User: Which surface of Imm2, an immunity protein from Streptomyces, does this nanobody cover?

Target: MPVYSSLTRALAEALLDILWFIDGSEDEQMDPDDAVKLLEGVALLVNKLSSDQRNELINLLGTMAEAEADSARREILEGFPEGFGLLEGAV

Starting nanobody: QVQLQESGGGLVQAGGSLRLSCAASGNISSILLMGWYRQAPGKEREFVAGIIWSGGTLYADSVKGRFTISRDNAKNTVYLQMNSLKPEDTAVYYCAVLIVQIGSPPATTTYWGQGTQVTVSS

The predicted pose of the binder on its target:
Amino acid sequence: MPVYSSLTRALAEALLDILWFIDGSEDEQMDPDDAVKLLEGVALLVNKLSSDQRNELINLLGTMAEAEADSARREILEGFPEGFGLLEGAV
Amino acid sequence: QVQLQESGGGLVQAGGSLRLSCAASGNISSILLMGWYRQAPGKEREFVAGIIWSGGTLYADSVKGRFTISRDNAKNTVYLQMNSLKPEDTAVYYCAVLIVQIGSPPATTTYWGQGTQVTVSS
Repeated sequence: MPVYSSLTRALAEALLDILWFIDGSEDEQMDPDDAVKLLEGVALLVNKLSSDQRNELINLLGTMAEAEADSARREILEGFPEGFGLLEGAV
Repeated sequence: QVQLQESGGGLVQAGGSLRLSCAASGNISSILLMGWYRQAPGKEREFVAGIIWSGGTLYADSVKGRFTISRDNAKNTVYLQMNSLKPEDTAVYYCAVLIVQIGSPPATTTYWGQGTQVTVSS
């Protein structure tokens, strides 16, 4: 059984799986009100990160996207920094 | 600040179609979700449809198969194609845009359109 390279990578993979579930099939779709609450919760968590932690997350998500074979999951990863405001204020 | 301009409402016969649009402008740097809510007289505002940052779509059960949401990223515009309309779809439809802002304190903000009336007569 493979293990993740780090606890941080394992937790990021768990986050991806939860966010990917929002984009499930019609029969497996999360309740839209719950999906909005989940997005708000993740946004608040990301907003508590320091500048160094934000950069670390951006780099980690990039690494995960390069390794991701599923195009829909890769789109979640690639869009995450912009969508959650991690690139805001980068001049 | 984000400004929302809605259009496309009106009166239509049951079984008919309408297309709503909502154009977002202003300081729009981090949109998590763009979509539509509706509120009928005497009822709570309810979610109708939305598109998340990755392109995934969400629909209320009551509109699945009849409504289609789409987005034109170049124009920051979201569209709601409403087909097979029923009198129960009569409501004011509000465009909603969920924005994240990095800061202290951290915040998420939903911007709302002015609302557009959709009336479906039997």

Reply: It covers a mostly helical face, where the target's Leu19, Leu39, Ile76, Phe80 and Phe84 form a hydrophobic patch, with acidic Asp23, Glu40 and Glu88 nearby. All structures and outcomes here are computed from models of the interface, not measured. Numbering is sequential along each chain rather than by an antibody scheme, and each mutant is compared with its parent, the best design so far.

User: What does Leu33Lys do in CDR1?

Reply: Leu33 only grazes the target's Val36 and Leu39. The mutation is predicted to be strongly deleterious. No reliable binding arrangement emerges, perhaps because a charge is costly to bury beside those hydrophobic residues.

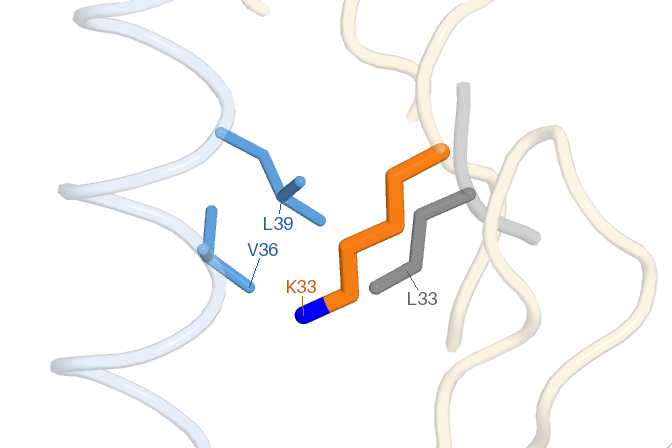
Leu33Lys beside target Val36 and Leu39, with the old side chain gray, the new one orange and target residues blue. These views use one predicted model apiece and draw its polar contacts as dashes; only those that persist from model to model count as bonds in the text.

User: And Leu32Ile, next door?

Reply: Leu32 rests against the target's Leu39 and Phe84. The swap is predicted to be neutral, so the parent stays. Isoleucine keeps both partners, which suggests that either shape fits, despite some shifts in CDR2 contacts.

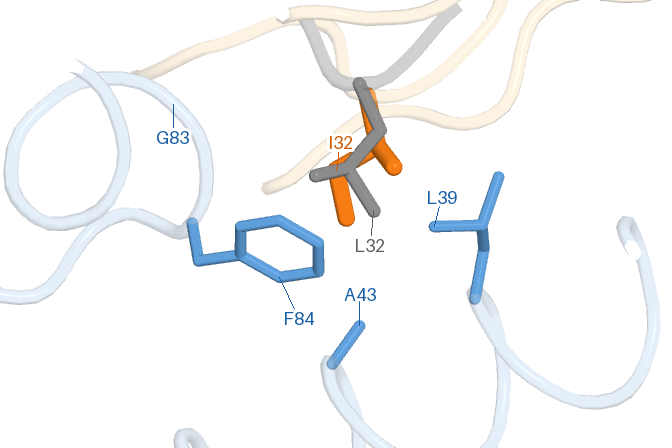
Leu32Ile with target Leu39, Ala43, Gly83 and Phe84.

User: What about Leu98Val in CDR3?

Reply: Leu98 lies against the target's Glu40. This mutant matches the parent in silico and is not kept. Valine still reaches Glu40, so leucine's extra length seems dispensable.

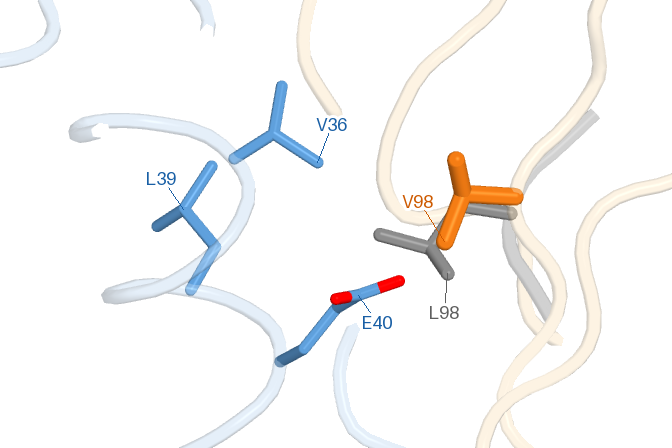
Leu98Val with target Val36, Leu39 and Glu40.

User: How does Ser29Arg fare?

Reply: Ser29, in CDR1, brushes the target's Glu82 and Glu88. The mutant is a better predicted binder and becomes the parent. Arginine settles against Glu88, and its length and positive charge probably suit this acidic edge of the site.

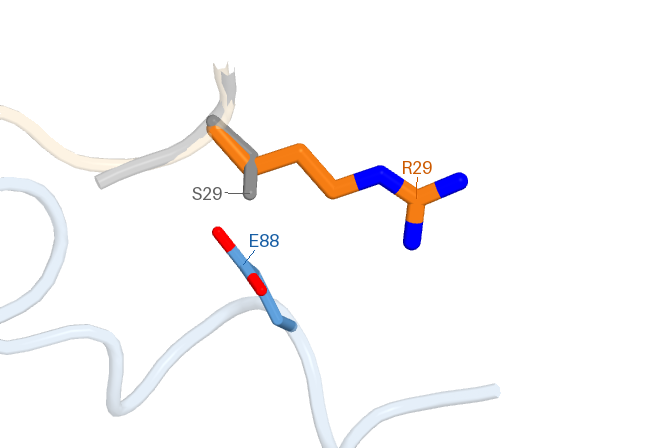
Ser29Arg beside target Glu88.

User: What happens with Ser54Pro in CDR2?

Reply: Ser54 hydrogen-bonds to the target's Asp23 and touches its Ile76. The mutant underperforms badly in silico. Proline contacts Asp23 without that bond, and the binder's Trp53 loses its hydrogen bond to the Ile76 backbone. Losing the hydroxyl and constraining the loop may both contribute.

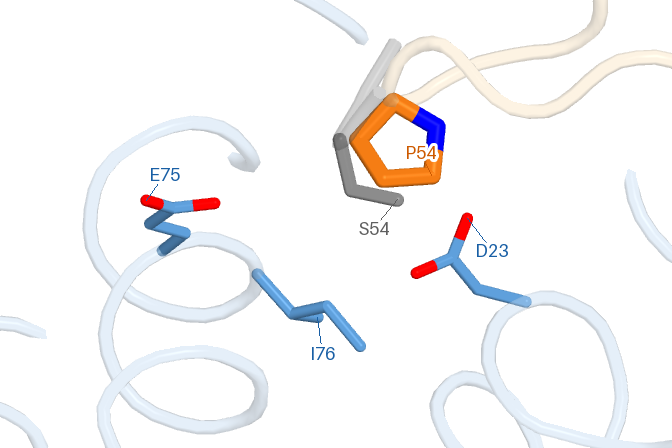
Ser54Pro with target Asp23, Glu75 and Ile76.

User: And Leu58Phe?

Reply: Leu58, also in CDR2, leans on the target's Gln29. This mutant is a far poorer predicted binder. The ring adds contacts with target Ile22 and Ala35, but the binder's Trp53 loses target Leu19 and its bond to target Ile76, which Ser54 also leaves. The larger side chain may nudge CDR2 out of its seat.

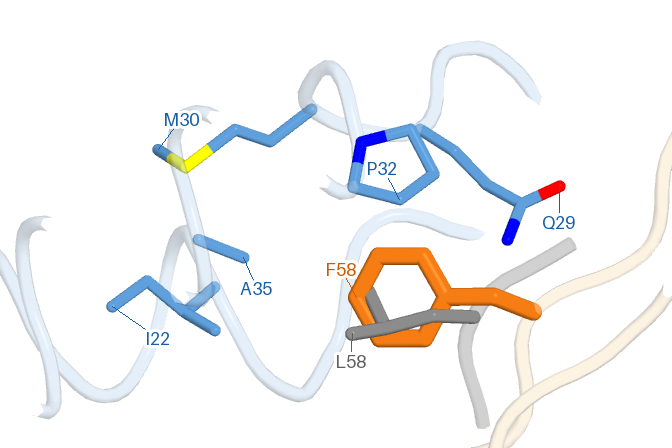
Leu58Phe with target Ile22, Gln29, Met30, Pro32 and Ala35.

User: What does Thr108Arg do?

Reply: Thr108, in CDR3, sits against the target's Glu40. The mutation is predicted to be deleterious. Arginine finds no lasting partner, although the binder's Thr110 now hydrogen-bonds to Glu40. A compact residue may simply fit this spot better.

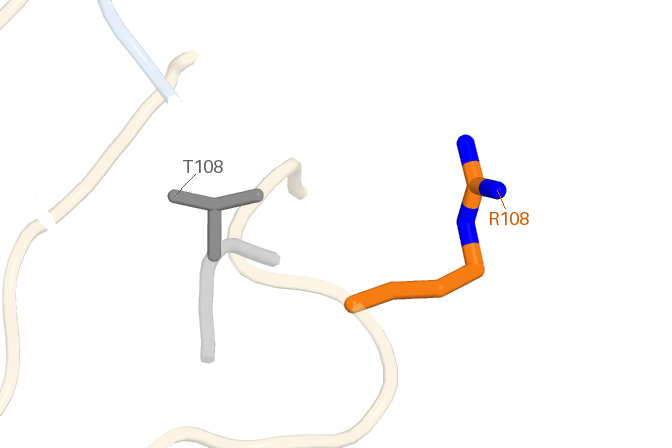
Thr108Arg, with the old binder overlaid on the new pose and no target residue close enough to draw.

User: How about Ser30Arg together with Tyr59Glu?

Reply: Ser30 in CDR1 touches the target's Gly83, and Tyr59 in CDR2 hydrogen-bonds through its backbone to target Gln29. The pair underperforms by a wide margin in silico. Arg30 meets target Gly85 and forms a salt bridge with target Glu88, while Glu59 keeps the backbone bond. These contacts don't explain the drop, and neither mutation can be blamed alone.

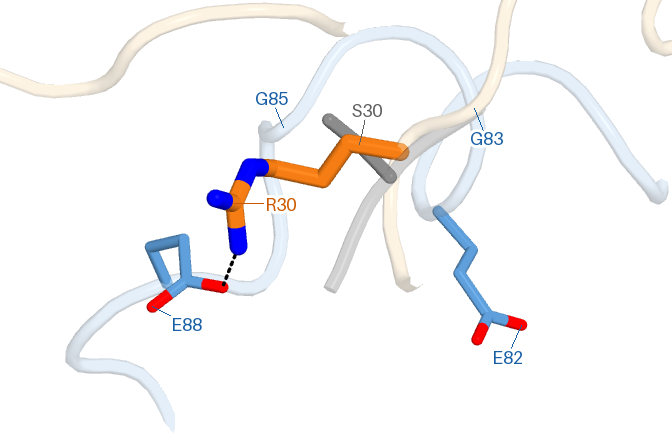
Ser30Arg with target Glu82, Gly83, Gly85 and Glu88.

User: And Ser30Ala with Leu32Phe?

Reply: In the parent, Ser30 contacts the target's Gly83 and Leu32 its Phe84. Together the mutations are predicted to be strongly deleterious. The nanobody cannot be placed reliably. Crowding by the new ring is plausible, but so is a cost from losing the serine hydroxyl.

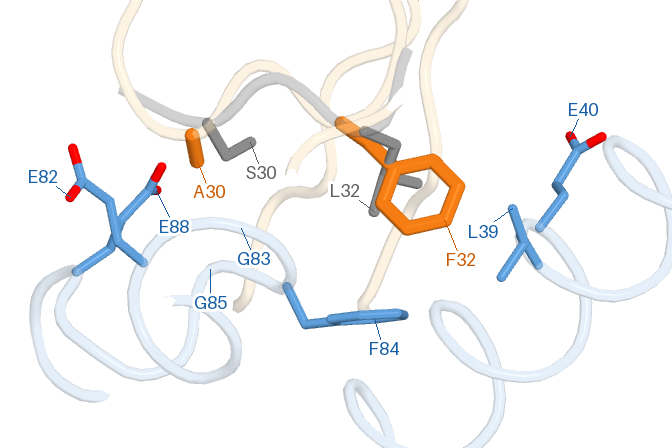
Ser30Ala and Leu32Phe with target residues including Leu39, Gly83 and Phe84.

User: What comes of Trp53Phe?

Reply: Trp53 reaches from CDR2 into the hydrophobic patch, touching the target's Leu19, Leu39, Ile76, Gly79, Phe80 and Phe84 and hydrogen-bonding to the Ile76 backbone. The mutant outperforms the parent in silico and replaces it. Phenylalanine gives up Leu19 and the hydrogen bond but keeps the rest, and the binder's Ile52 gains target Leu39. The smaller ring probably lets the loop settle more comfortably.

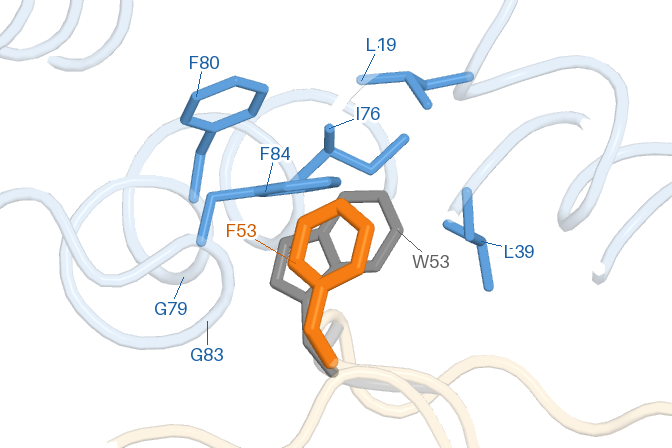
Trp53Phe among target Leu19, Leu39, Ile76, Gly79, Phe80, Gly83 and Phe84.

User: What about Ile28Leu?

Reply: Ile28, in CDR1, has no consistent contact with the target. The change is predicted to be neutral and is not carried forward. Leucine finds no partner either, which probably explains the indifference, though the binder's Ser30 slips off target Gly83.

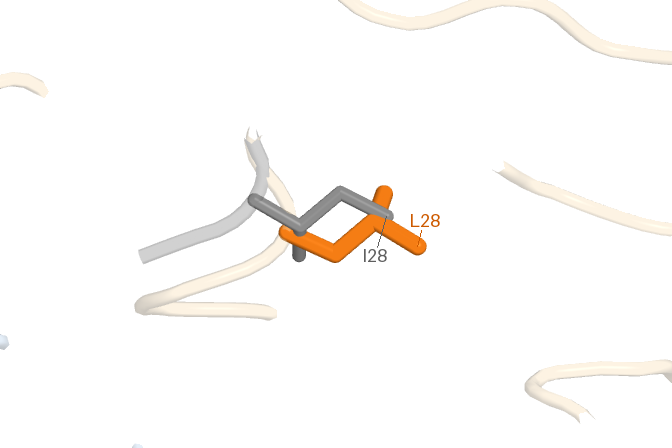
Ile28Leu, with no target residue near enough to draw.

User: How does Phe53Val do?

Reply: Phe53 nestles among the target's Leu39, Ile76, Gly79, Phe80 and Phe84. The mutant is a poorer predicted binder. Valine touches only target Gly83 and Phe84, and the binder's Leu32 loses Leu39. The side chain seems too short to fill the space the ring occupies.

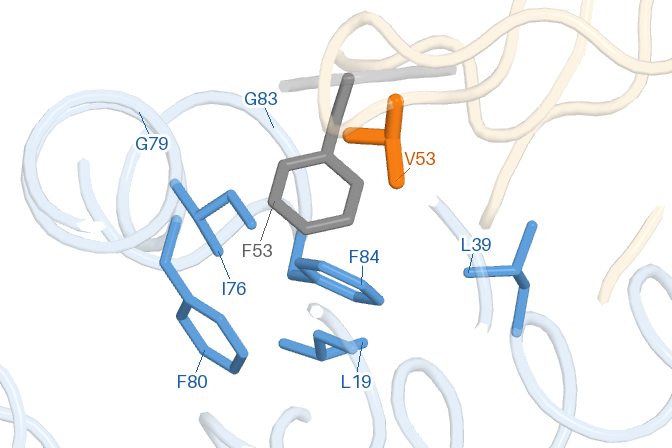
Phe53Val with target residues including Leu39, Ile76, Phe80, Gly83 and Phe84.

User: And Phe53Ile?

Reply: This replaces the same ring in the same patch, and it is predicted to be strongly deleterious. Isoleucine also reaches only the target's Gly83 and Phe84, suggesting that a branched aliphatic group cannot stand in for a flat aromatic one. The contacts don't clearly explain why the loss is larger than with valine.

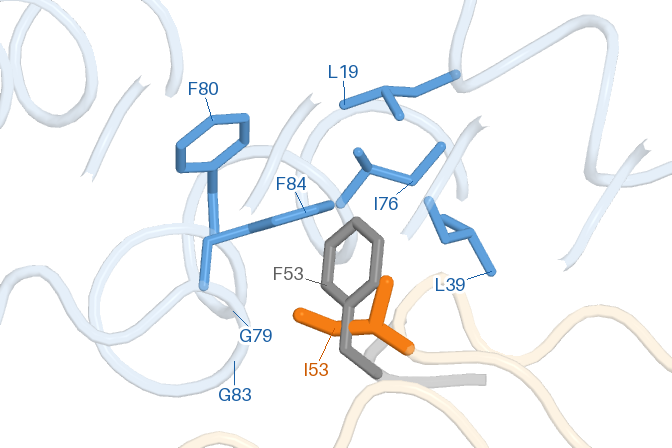
Phe53Ile with target residues including Leu39, Ile76, Phe80, Gly83 and Phe84.

User: What do Val100Ala and Ile102Thr do together?

Reply: In CDR3, Val100 touches the target's Phe84 and Ile102 its Glu88. The pair is predicted to be beneficial, and this mutant becomes the parent. Ala100 keeps Phe84, while Thr102 hydrogen-bonds to target Arg54 and touches target Gly85. The binder's Ser30 trades its contact with target Gly83 for hydrogen bonds to the target's Glu88 and its Glu82 and Gly85 backbones. Smaller side chains and an added hydroxyl may let this polar edge fit more closely, but the two effects cannot be separated.

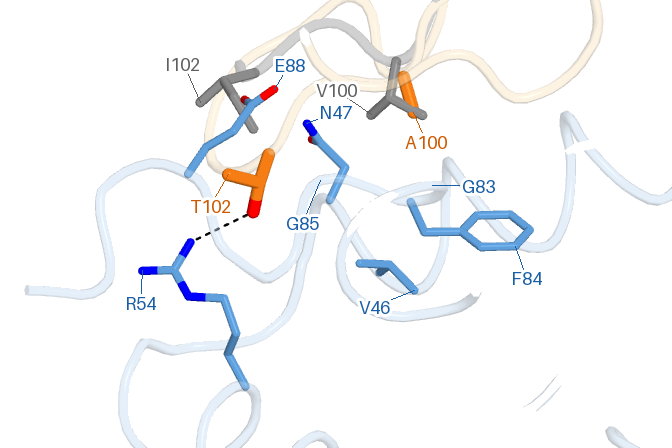
Val100Ala and Ile102Thr with target residues including Arg54, Phe84, Gly85 and Glu88.

User: What about Ile52Asn?

Reply: Ile52, in CDR2, lies against the target's Ile22 and Leu39. The mutant is a far poorer predicted binder, with no dependable modelled complex. A polar amide is probably a bad match for those nonpolar neighbours.

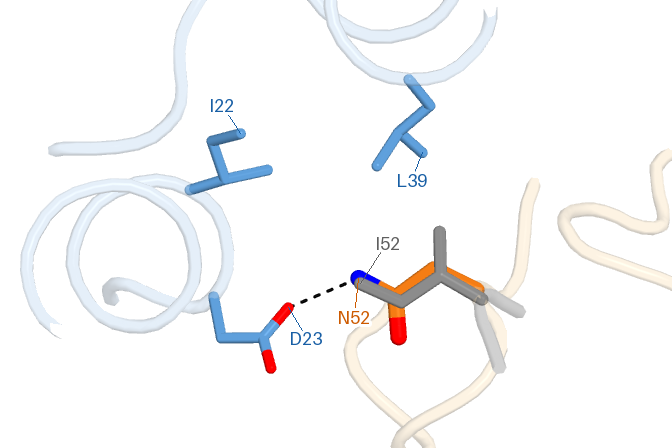
Ile52Asn with target Ile22, Asp23 and Leu39.

User: How does Thr108Arg behave in this parent?

Reply: Thr108 still rests on the target's Glu40, and the mutant again underperforms in silico. This time arginine forms a salt bridge with Glu40, but the binder's Gln101 and Ser104 lose their backbone hydrogen bonds to target Asn47. Accommodating the long side chain may disturb CDR3 more than the charge pair repays.

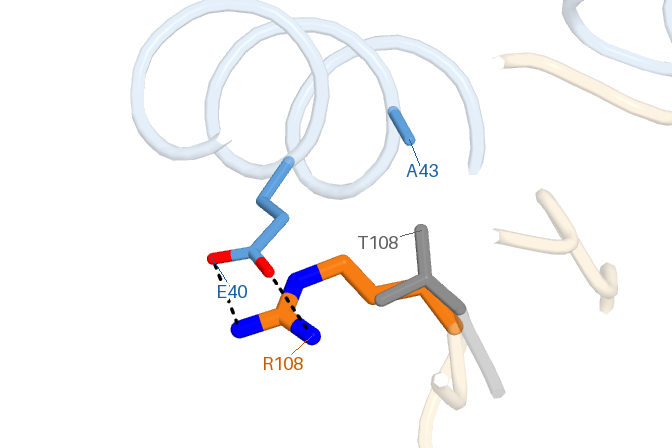
Thr108Arg with target Glu40 and Ala43.

User: And Phe53Tyr with Ser54Asn?

Reply: Phe53 occupies the hydrophobic patch, and both it and Ser54 touch the target's Ile76. The combination is predicted to be deleterious. Tyr53 exchanges Ile76 for target Gly83, Asn54 keeps Ile76 and hydrogen-bonds to target Asp23, and the binder's Leu33 loses target Leu39. The tyrosine hydroxyl may shift the ring, though the asparagine could also be responsible.

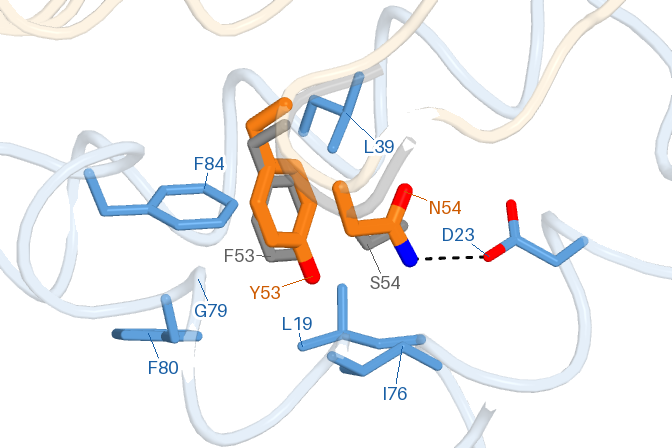
Phe53Tyr and Ser54Asn with target residues including Asp23, Leu39, Ile76 and Phe84.

User: What happens with Ser30Asn and Thr102Ile?

Reply: Ser30 hydrogen-bonds to the target's Glu82, Gly85 and Glu88, while Thr102 bonds to its Arg54 and touches Gly85. The mutant is level with the parent in silico and is not kept. Those bonds disappear, but Asn30 touches Gly85 and Ile102 lies against target Arg54, Gly85 and Leu86. Added packing may offset the lost polar contacts.

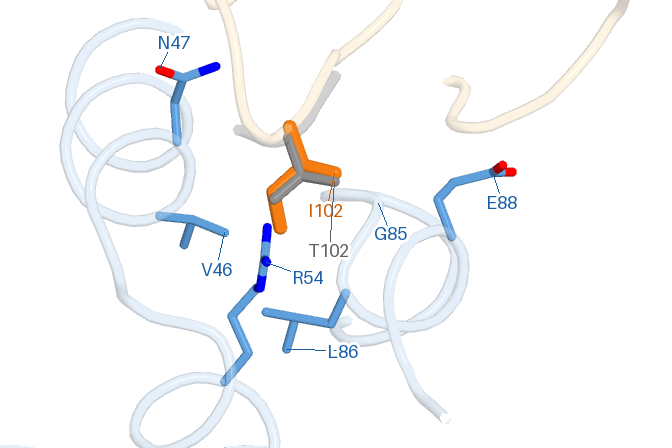
Thr102Ile with target residues including Arg54, Gly85, Leu86 and Glu88.

User: Which design is best overall?

Reply: It carries Ser29Arg, Trp53Phe, Val100Ala and Ile102Thr. It is a far better predicted binder than the starting nanobody, and its interface is modelled with confidence.

Final nanobody: QVQLQESGGGLVQAGGSLRLSCAASGNIRSILLMGWYRQAPGKEREFVAGIIFSGGTLYADSVKGRFTISRDNAKNTVYLQMNSLKPEDTAVYYCAVLIAQTGSPPATTTYWGQGTQVTVSS

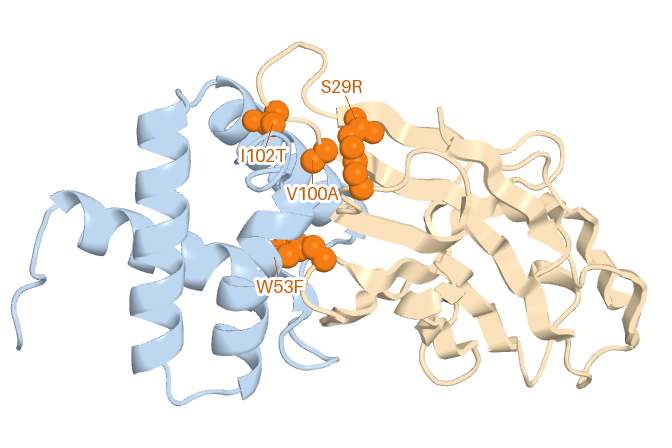
The whole final complex, with the target pale blue, the binder pale orange and side chains that differ from the start as orange spheres.

User: What does this target want from a binder?

Reply: The predictions favor an aromatic ring at binder position 53, phenylalanine above tryptophan, against the target's Leu39, Ile76, Gly79, Phe80 and Phe84. Around it they favor aliphatic residues at binder positions 32, 33, 52 and 58, and serine at 54.

At the edge, they favor the binder's Arg29, which forms a salt bridge with target Glu88 in the final model. In CDR3, they favor Ala100 paired with Thr102, a compact Thr108 against target Glu40, and a backbone placed to hydrogen-bond with target Asn47. Conservative swaps at binder positions 28, 32 and 98 appear tolerated.

They disfavor lysine at 33, asparagine at 52, valine or isoleucine at 53, proline at 54, phenylalanine at 58 and arginine at 108. In these models an added contact or salt bridge is no guarantee of improvement, so it is worth checking whether the neighbouring loops keep their own contacts.